Swapping side chains on a minibinder for acetyl-CoA carboxylase

The surface this binder covers is a stretch of beta strands and neighbouring loops, where aromatic rings lie among polar and charged side chains. It belongs to acetyl-CoA carboxylase from Liquorilactobacillus, and the sequence here may be just one domain of that protein.

Target sequence: MAEMPSNNQAIKETYLISQRITQHFHPHTKARYQILVVNNRFDQVFNFFFELQRSSQLPHSFPLHQVTYYDLAFLEKIIQLLQAEYGFTFTFRNFTGLFWPSTQQKISKHFRFKLANNLFNKDNLANNNSQNS

The binder is a 63-residue miniprotein that lays two helices against this surface.

Starting design: MSKEAEEANRFFFELAKILEKRLKKFLKEIGASPEDSEIIVESVLAFLDSQHFKVMTAIEKRQ

Predicted starting complex, target first:
């Protein structure tokens, strides 16, 4: 039987992703940013990409990290932790028909966990491509 | 990011855009349901993304 990852493992995965984001994210640029999460059924992993497009330039996708524990509840914890840290738009590929296990929300192409961002961002947090938490 | 990594990123991004457009058009022409078309297109793009990730990893190992 495979062992279930702890919350510490989700925090560790989130930290690895965050470090890679820092390598590519420069808040002072005029660009659109998003995180693409891909459900890779062939290798049974979740691939994270950092995507950006500066004005009038071609878009770029940078590989961030591969989450190898292939469990939707584990992924959900990572996404929740990332969204508590960042205001980036998350896009999801190849999750059609799936639901987040704890929130029971359908996984759509664009997703933000409302609780982490909206409770603290009620009135007037400056948002330079969702860097503020 | 190295020149090779930037070229690979551009290649896979542009290929994904072309494949998505062409595959959607073909599936519509043969009468696939919207539901089936979405599943097929998403699966193909996810496979392409897996190759993109592997190529970038190989480039990083050489750097």
């Amino acid at each position: 039987m495979a062992e279930m990852p702890s919350n510490n493992q989700a925090i560790k995965e989130t930290y690895l992703i965050s470090q890679r984001i820092t390598q590519h994210f420069h808040p002072h640029t005029k660009a659109r940013y998003q995180i693409l999460v891909v459900n890779n059924r062939f290798d049974q992993v979740f691939n994270f990409f950092f995507e950006l497009q500066r004005s009038s330039q071609l878009p770029h996708s940078f590989p961030l990290h591969q989450v190898t524990y292939y469990d939707l509840a584990f992924l959900e914890k990572i996404i929740q932790l990332l969204q508590a840290e960042y205001g980036f738009t998350f896009t999801f590929r190849n999750f059609t028909g799936l639901f987040w296990p704890s929130t029971q929300q359908k996984i759509s192409k664009h997703f933000r966990f409302k609780l982490a961002n909206n409770l603290f961002n009620k009135d007037n947090l400056a948002n330079n491509n969702s860097q503020n938490s | 990011m190295s020149k090779e990594a930037e070229e690979a990123n551009r290649f896979f991004f542009e290929l994904a855009k072309i494949l998505e457009k062409r595959l959607k058009k073909f599936l519509k022409e043969i009468g696939a349901s919207p539901e089936d078309s979405e599943i097929i297109v998403e699966s193909v793009l996810a496979f392409l993304d897996s190759q993109h990730f592997k190529v970038m990893t190989a480039i990083e190992k050489r750097q």

Each mutant carries one swap and is compared with the reference, the best design so far, which at first is the starting design. All structures and binding outcomes here come from a model, and none has been measured.

What does Asn9Glu do? Asn9, in the binder's first helix, rests on target Ser61 and hydrogen bonds to its backbone.

Result: The predicted effect is neutral, and the reference stays. Glutamate keeps the backbone bond and adds a hydrogen bond to target His60, while binder Glu20 gains a salt bridge with target Arg112. Extra contacts need not add up to a better design.

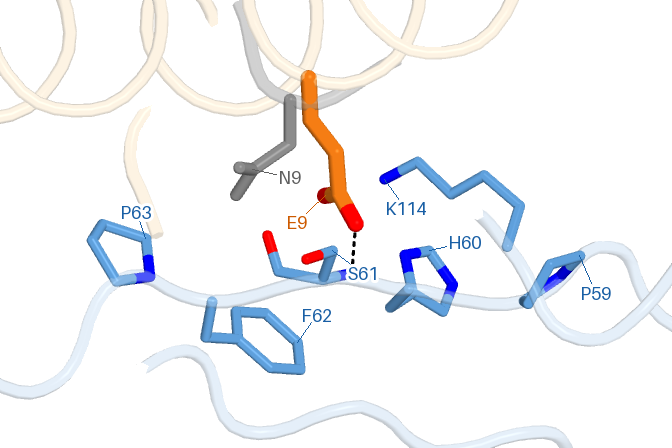
Asn9Glu near target His60 and Ser61, with the old side chain gray, the new one orange and target residues blue. Dashes in these pictures mark polar contacts in a single prediction; the text counts only contacts that most of the models share.

How does Met1Leu fare? Met1 sits in the loop at the start of the binder and leans on target Phe62.

Result: The modelled interaction is about as strong as before, so Met1 stays. Leucine lies against the same ring, suggesting that either hydrophobic side chain can serve.

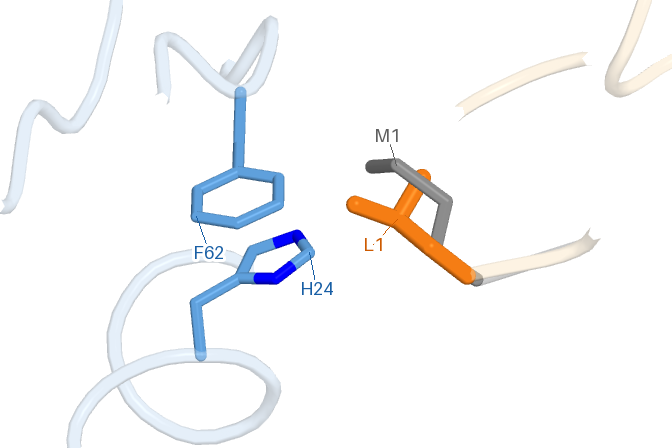
Met1Leu beside target His24 and Phe62.

What happens with Leu45Tyr? In the binder's second helix, Leu45 lies against target Arg93.

Result: This mutant is predicted to bind more weakly and is dropped. Tyrosine still meets Arg93, binder Met1 reaches target His60, and binder Asn9 gains a hydrogen bond to the backbone of target Pro59. These contacts do not explain the loss, though the larger ring may fit awkwardly.

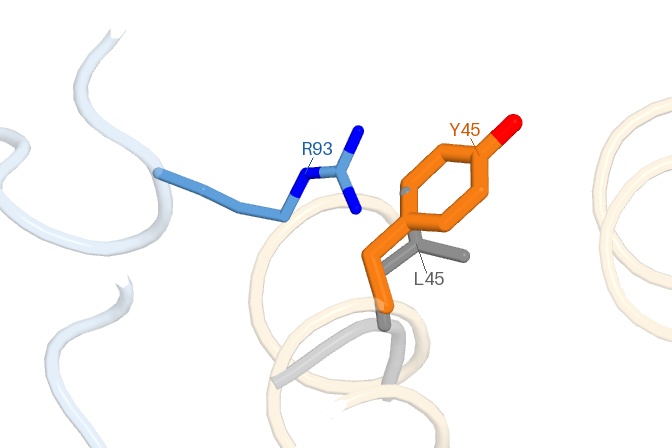
Leu45Tyr next to target Arg93.

What about Phe53Ser? Further along the second helix, the ring of Phe53 nestles among target Asn47, Phe49, Pro63, His65 and Gln66.

Result: By the model, the mutant is less likely to bind. Serine only grazes target Asn47, Phe49 and Pro63, and the lost packing, with nothing gained elsewhere, is the likely cost.

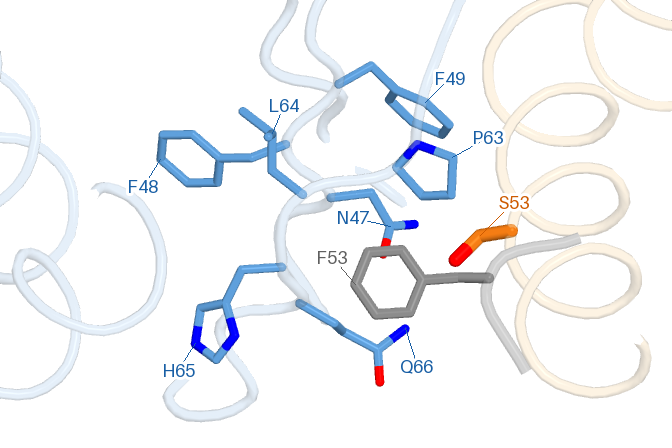
Phe53Ser among target Asn47, Phe49, Pro63, His65 and Gln66.

Does Met1Tyr change anything? It puts an aromatic ring where the binder's first residue touches target Phe62.

Result: The two designs are about level by the score, and the swap is not kept. Tyrosine contacts target His60 and Phe62 and bonds to the Ser61 backbone. Binder Glu6 and Asn9 gain hydrogen bonds to target His60 and the Pro59 backbone, respectively. Perhaps contacts around a mobile chain end are worth little.

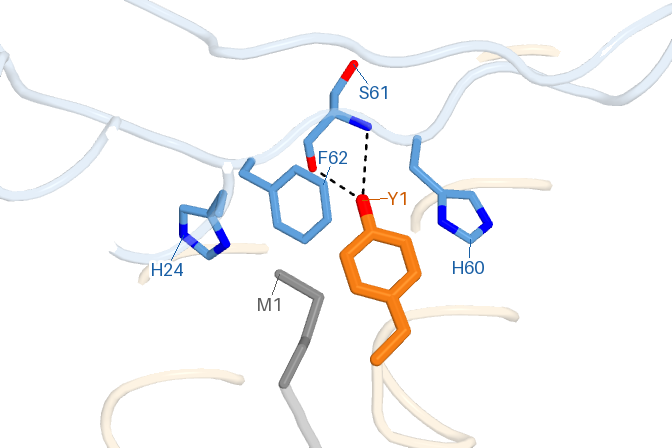
Met1Tyr with target His24, His60, Ser61 and Phe62.

What comes of Leu45Asp? The binder leucine that rests on target Arg93 becomes a short, acidic residue.

Result: Predicted binding is essentially unchanged, and leucine stays. Aspartate hardly reaches Arg93 despite their opposite charges, while binder Asn9 picks up the bond to the target Pro59 backbone. Leucine's packing here seems dispensable.

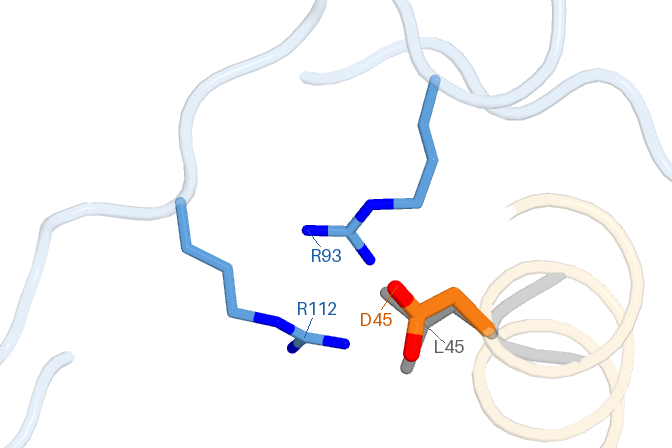
Leu45Asp near target Arg93 and Arg112.

How does Phe53Thr compare? A small, branched side chain replaces the binder ring that covers target Phe49, Pro63 and their polar neighbours.

Result: The mutant is about as likely to bind, by the model, and is not adopted. Like serine, threonine only brushes the patch. This time, however, binder Phe13 meets target His60, while binder Lys17 and the Ala16 backbone engage target Arg112. These first-helix gains may offset the missing ring.

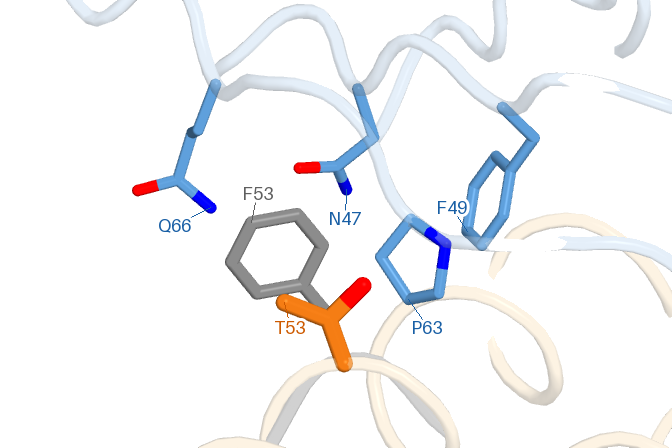
Phe53Thr near target Asn47, Phe49, Pro63 and Gln66, with the old binder laid onto the new pose.

What does Glu42Tyr do? Glu42, in the binder's second helix, sits against target Asn94 and hydrogen bonds to its backbone.

Result: The predicted effect is negative. The model cannot place this mutant reliably, so its contacts are unknown. A bulky ring may be unable to reproduce glutamate's backbone bond.

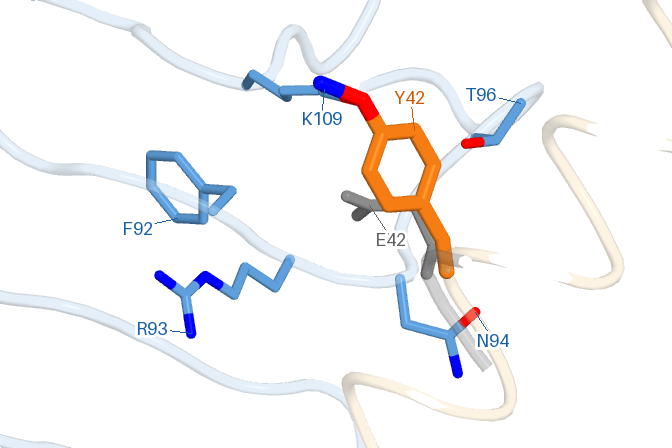
Glu42Tyr with target Arg93, Asn94, Thr96 and Lys109.

And Glu14Asp? Glu14, in the binder's first helix, makes only glancing contact with target Leu58.

Result: The modelled interaction holds steady, and so does the reference. The shorter acid has no consistent contact with the target, but there is probably little here to lose.

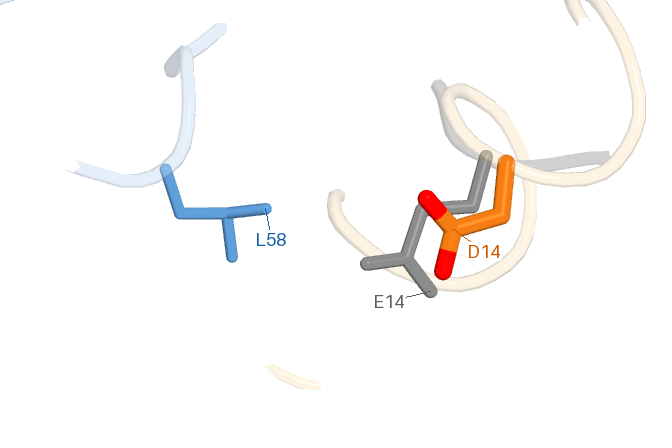
Glu14Asp beside target Leu58.

What happens with Asn9Lys? A long, positive side chain replaces the binder amide that bonds to the backbone of target Ser61.

Result: The lysine mutant is inferior by the score, and its position on the target is too uncertain to read. Lysine cannot accept a side-chain hydrogen bond as asparagine and glutamate can, which may matter here.

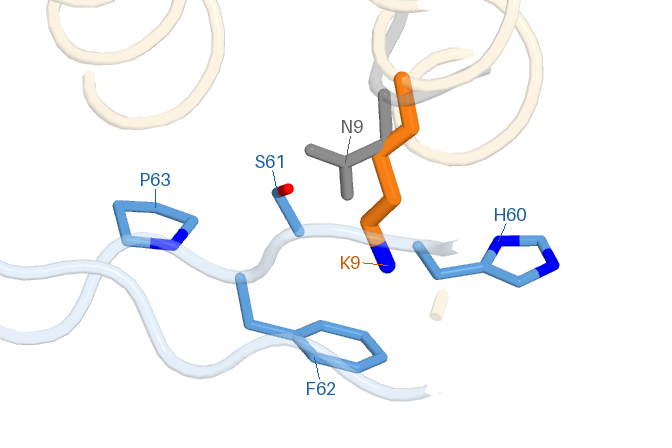
Asn9Lys with target His60, Ser61, Phe62 and Pro63.

How does Glu42His fare? It trades the binder carboxylate that bonds to the backbone of target Asn94 for an imidazole ring.

Result: Binding is predicted to be weaker, and no dependable pose emerges. With tyrosine and histidine both falling short, glutamate's reach or charge probably helps to seat the second helix.

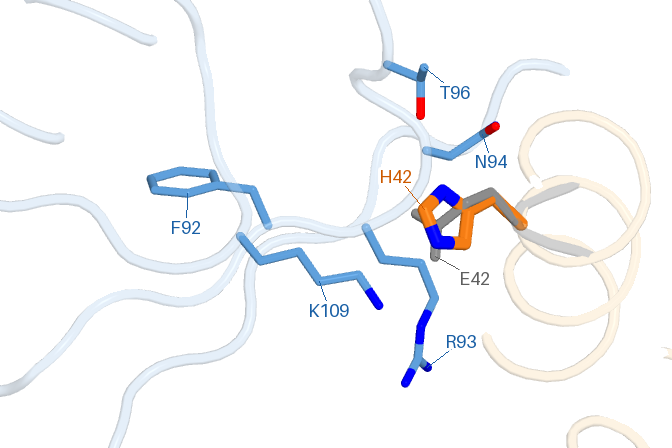
Glu42His laid onto the earlier design's pose, near target Arg93, Asn94, Thr96 and Lys109.

What comes of Met56Gln? Late in the binder's second helix, Met56 rests against target Pro63.

Result: This mutant is predicted to bind far more tightly and becomes the reference. Glutamine keeps the Pro63 contact, and binder Asn9 gains the bond to the target Pro59 backbone. That bond also appears in mutants that bring no improvement, so the contacts do not explain so large a gain. A polar amide may simply suit a partly exposed site better than methionine.

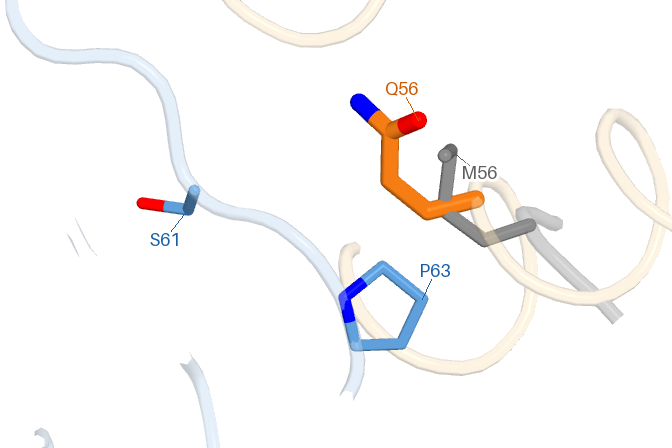
Met56Gln next to target Ser61 and Pro63.

What does Phe13Val do? In the new reference, Phe13 of the binder's first helix lies across target Leu58 and Pro59.

Result: The modelled interaction gets weaker. Valine keeps Leu58 but loses Pro59, and binder Arg10 also leaves Leu58. Binder Glu14 now touches that leucine and binder Ser50 bonds to target Asp43, but these apparently cannot replace a ring that spans the loop.

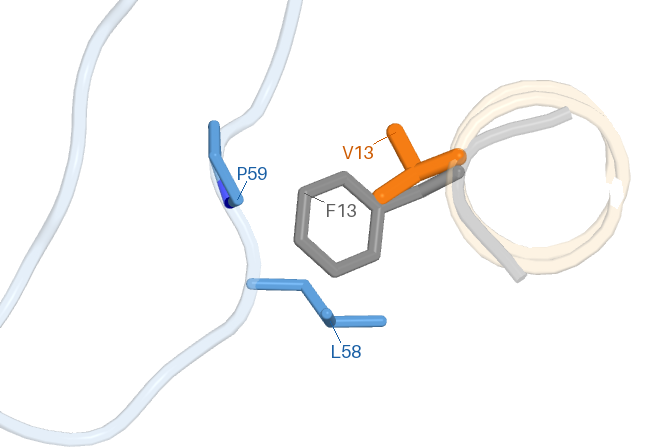
Phe13Val beside target Leu58 and Pro59.

How does Asn9Glu behave with binder Gln56 in place? Asn9 now touches target His60 and bonds to the backbones of target Pro59 and Ser61.

Result: The predicted effect is strongly negative, so asparagine stays. Glutamate bonds to His60 and the Ser61 backbone but gives up Pro59. An amide can donate a hydrogen bond to a backbone carbonyl, whereas a carboxylate cannot. The starting design has no Pro59 bond to lose, which may be why the same swap is neutral there.

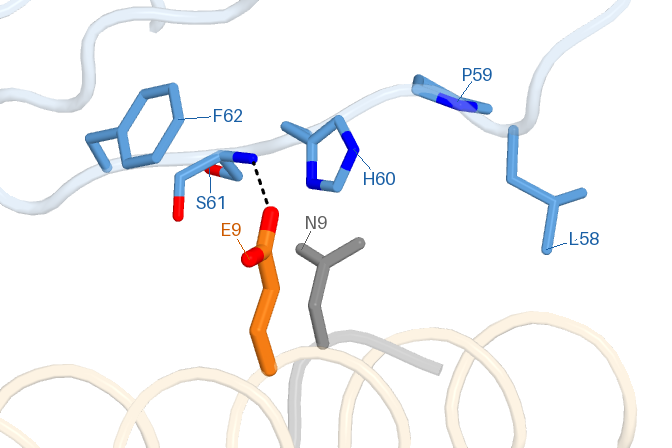
Asn9Glu along the target stretch from Leu58 to Phe62.

What about Leu45Phe? A purely hydrophobic ring replaces the binder leucine beside target Arg93.

Result: The mutant is less likely to bind, by the model, and is set aside. Phenylalanine still touches Arg93, so the contacts offer no clear cause. Since both rings lose ground while aspartate is tolerated, bulk is the likelier problem than polarity.

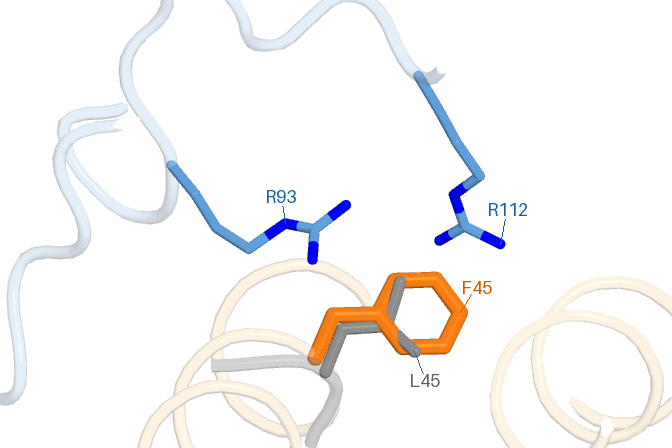
Leu45Phe near target Arg93 and Arg112.

What happens with Phe13Tyr? It adds a hydroxyl to the binder ring lying on target Leu58 and Pro59.

Result: The mutant is superior by the score and becomes the reference, carrying Gln56 with it. Tyrosine holds on to Leu58 and Pro59 and also reaches target Arg112. It probably helps by preserving the ring's packing while offering a polar tip to a polar neighbour.

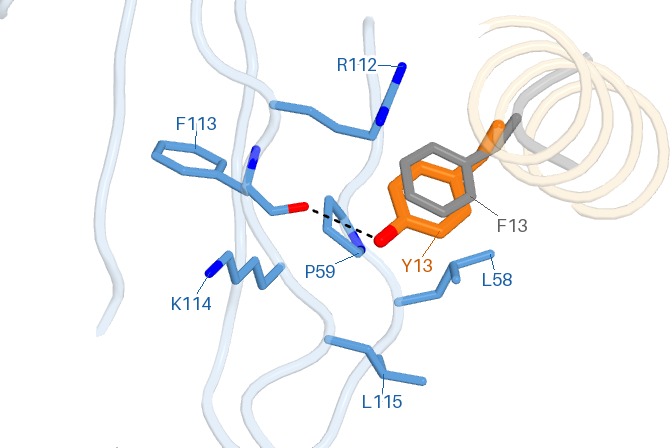
Phe13Tyr among target Leu58, Pro59, Arg112 and Leu115.

How does His52Tyr fare? In the current reference, His52 of the binder's second helix only skims target Phe49 and Ser61.

Result: The modelled interaction gets stronger, and the swap is kept. Tyrosine settles against both residues and hydrogen bonds to the Ser61 backbone, while binder Glu6 gains a bond to target His60. The longer side chain seems to close a gap that histidine leaves open.

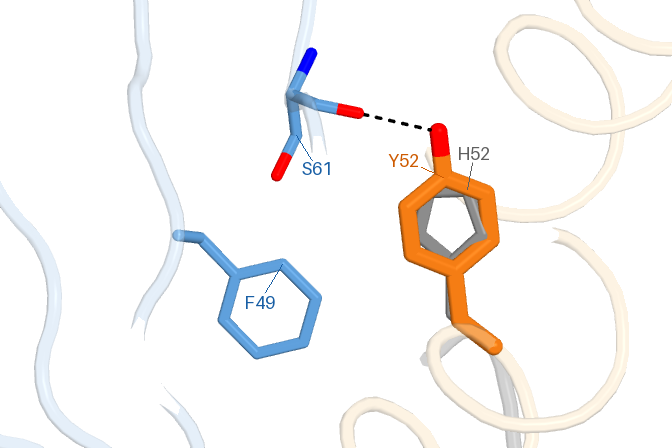
His52Tyr beside target Phe49 and Ser61.

The best design overall combines Met56Gln, Phe13Tyr and His52Tyr. It is far superior to the start by the score, and the model is confident about its interface.

Final design: MSKEAEEANRFFYELAKILEKRLKKFLKEIGASPEDSEIIVESVLAFLDSQYFKVQTAIEKRQ

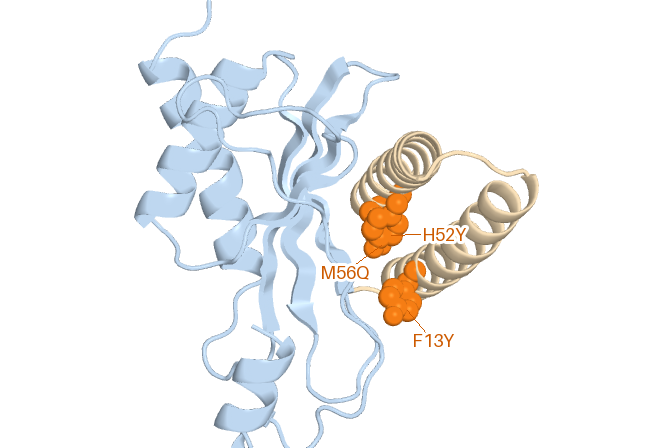
The whole final complex, with the target pale blue, the binder pale orange and the side chains that differ from the start as orange spheres.

So what does this target want from a binder? Along the target stretch from Leu58 to Pro63, the predictions favor side chains that combine packing with hydrogen bonding. Binder Tyr13 covers target Leu58, Pro59 and Arg112, and in the final complex bonds to the target Leu115 backbone. Binder Tyr52 spans target Phe49 and Ser61. Neutral amides are favored at binder position 9, where asparagine bonds to the target backbone, and at 56, where glutamine rests on target Pro63.

On the second helix, the predictions also favor keeping Glu42 against the target Asn94 backbone and Phe53 on the patch around target Phe49, although threonine is tolerated at 53 alongside new contacts elsewhere. Modelled salt bridges join binder Glu20, Glu38, Asp49, Lys54 and Glu60 to target Arg112, Lys109, Arg93, Asp43 and Arg20, respectively, but no swap tests their worth. Binder positions 1 and 14 are indifferent to the swaps tried.

The choices to avoid in the binder, by the model, are rings at 42 or 45, valine at 13, serine at 53 and a charge at 9, where even a once harmless glutamate becomes costly with Gln56 in place.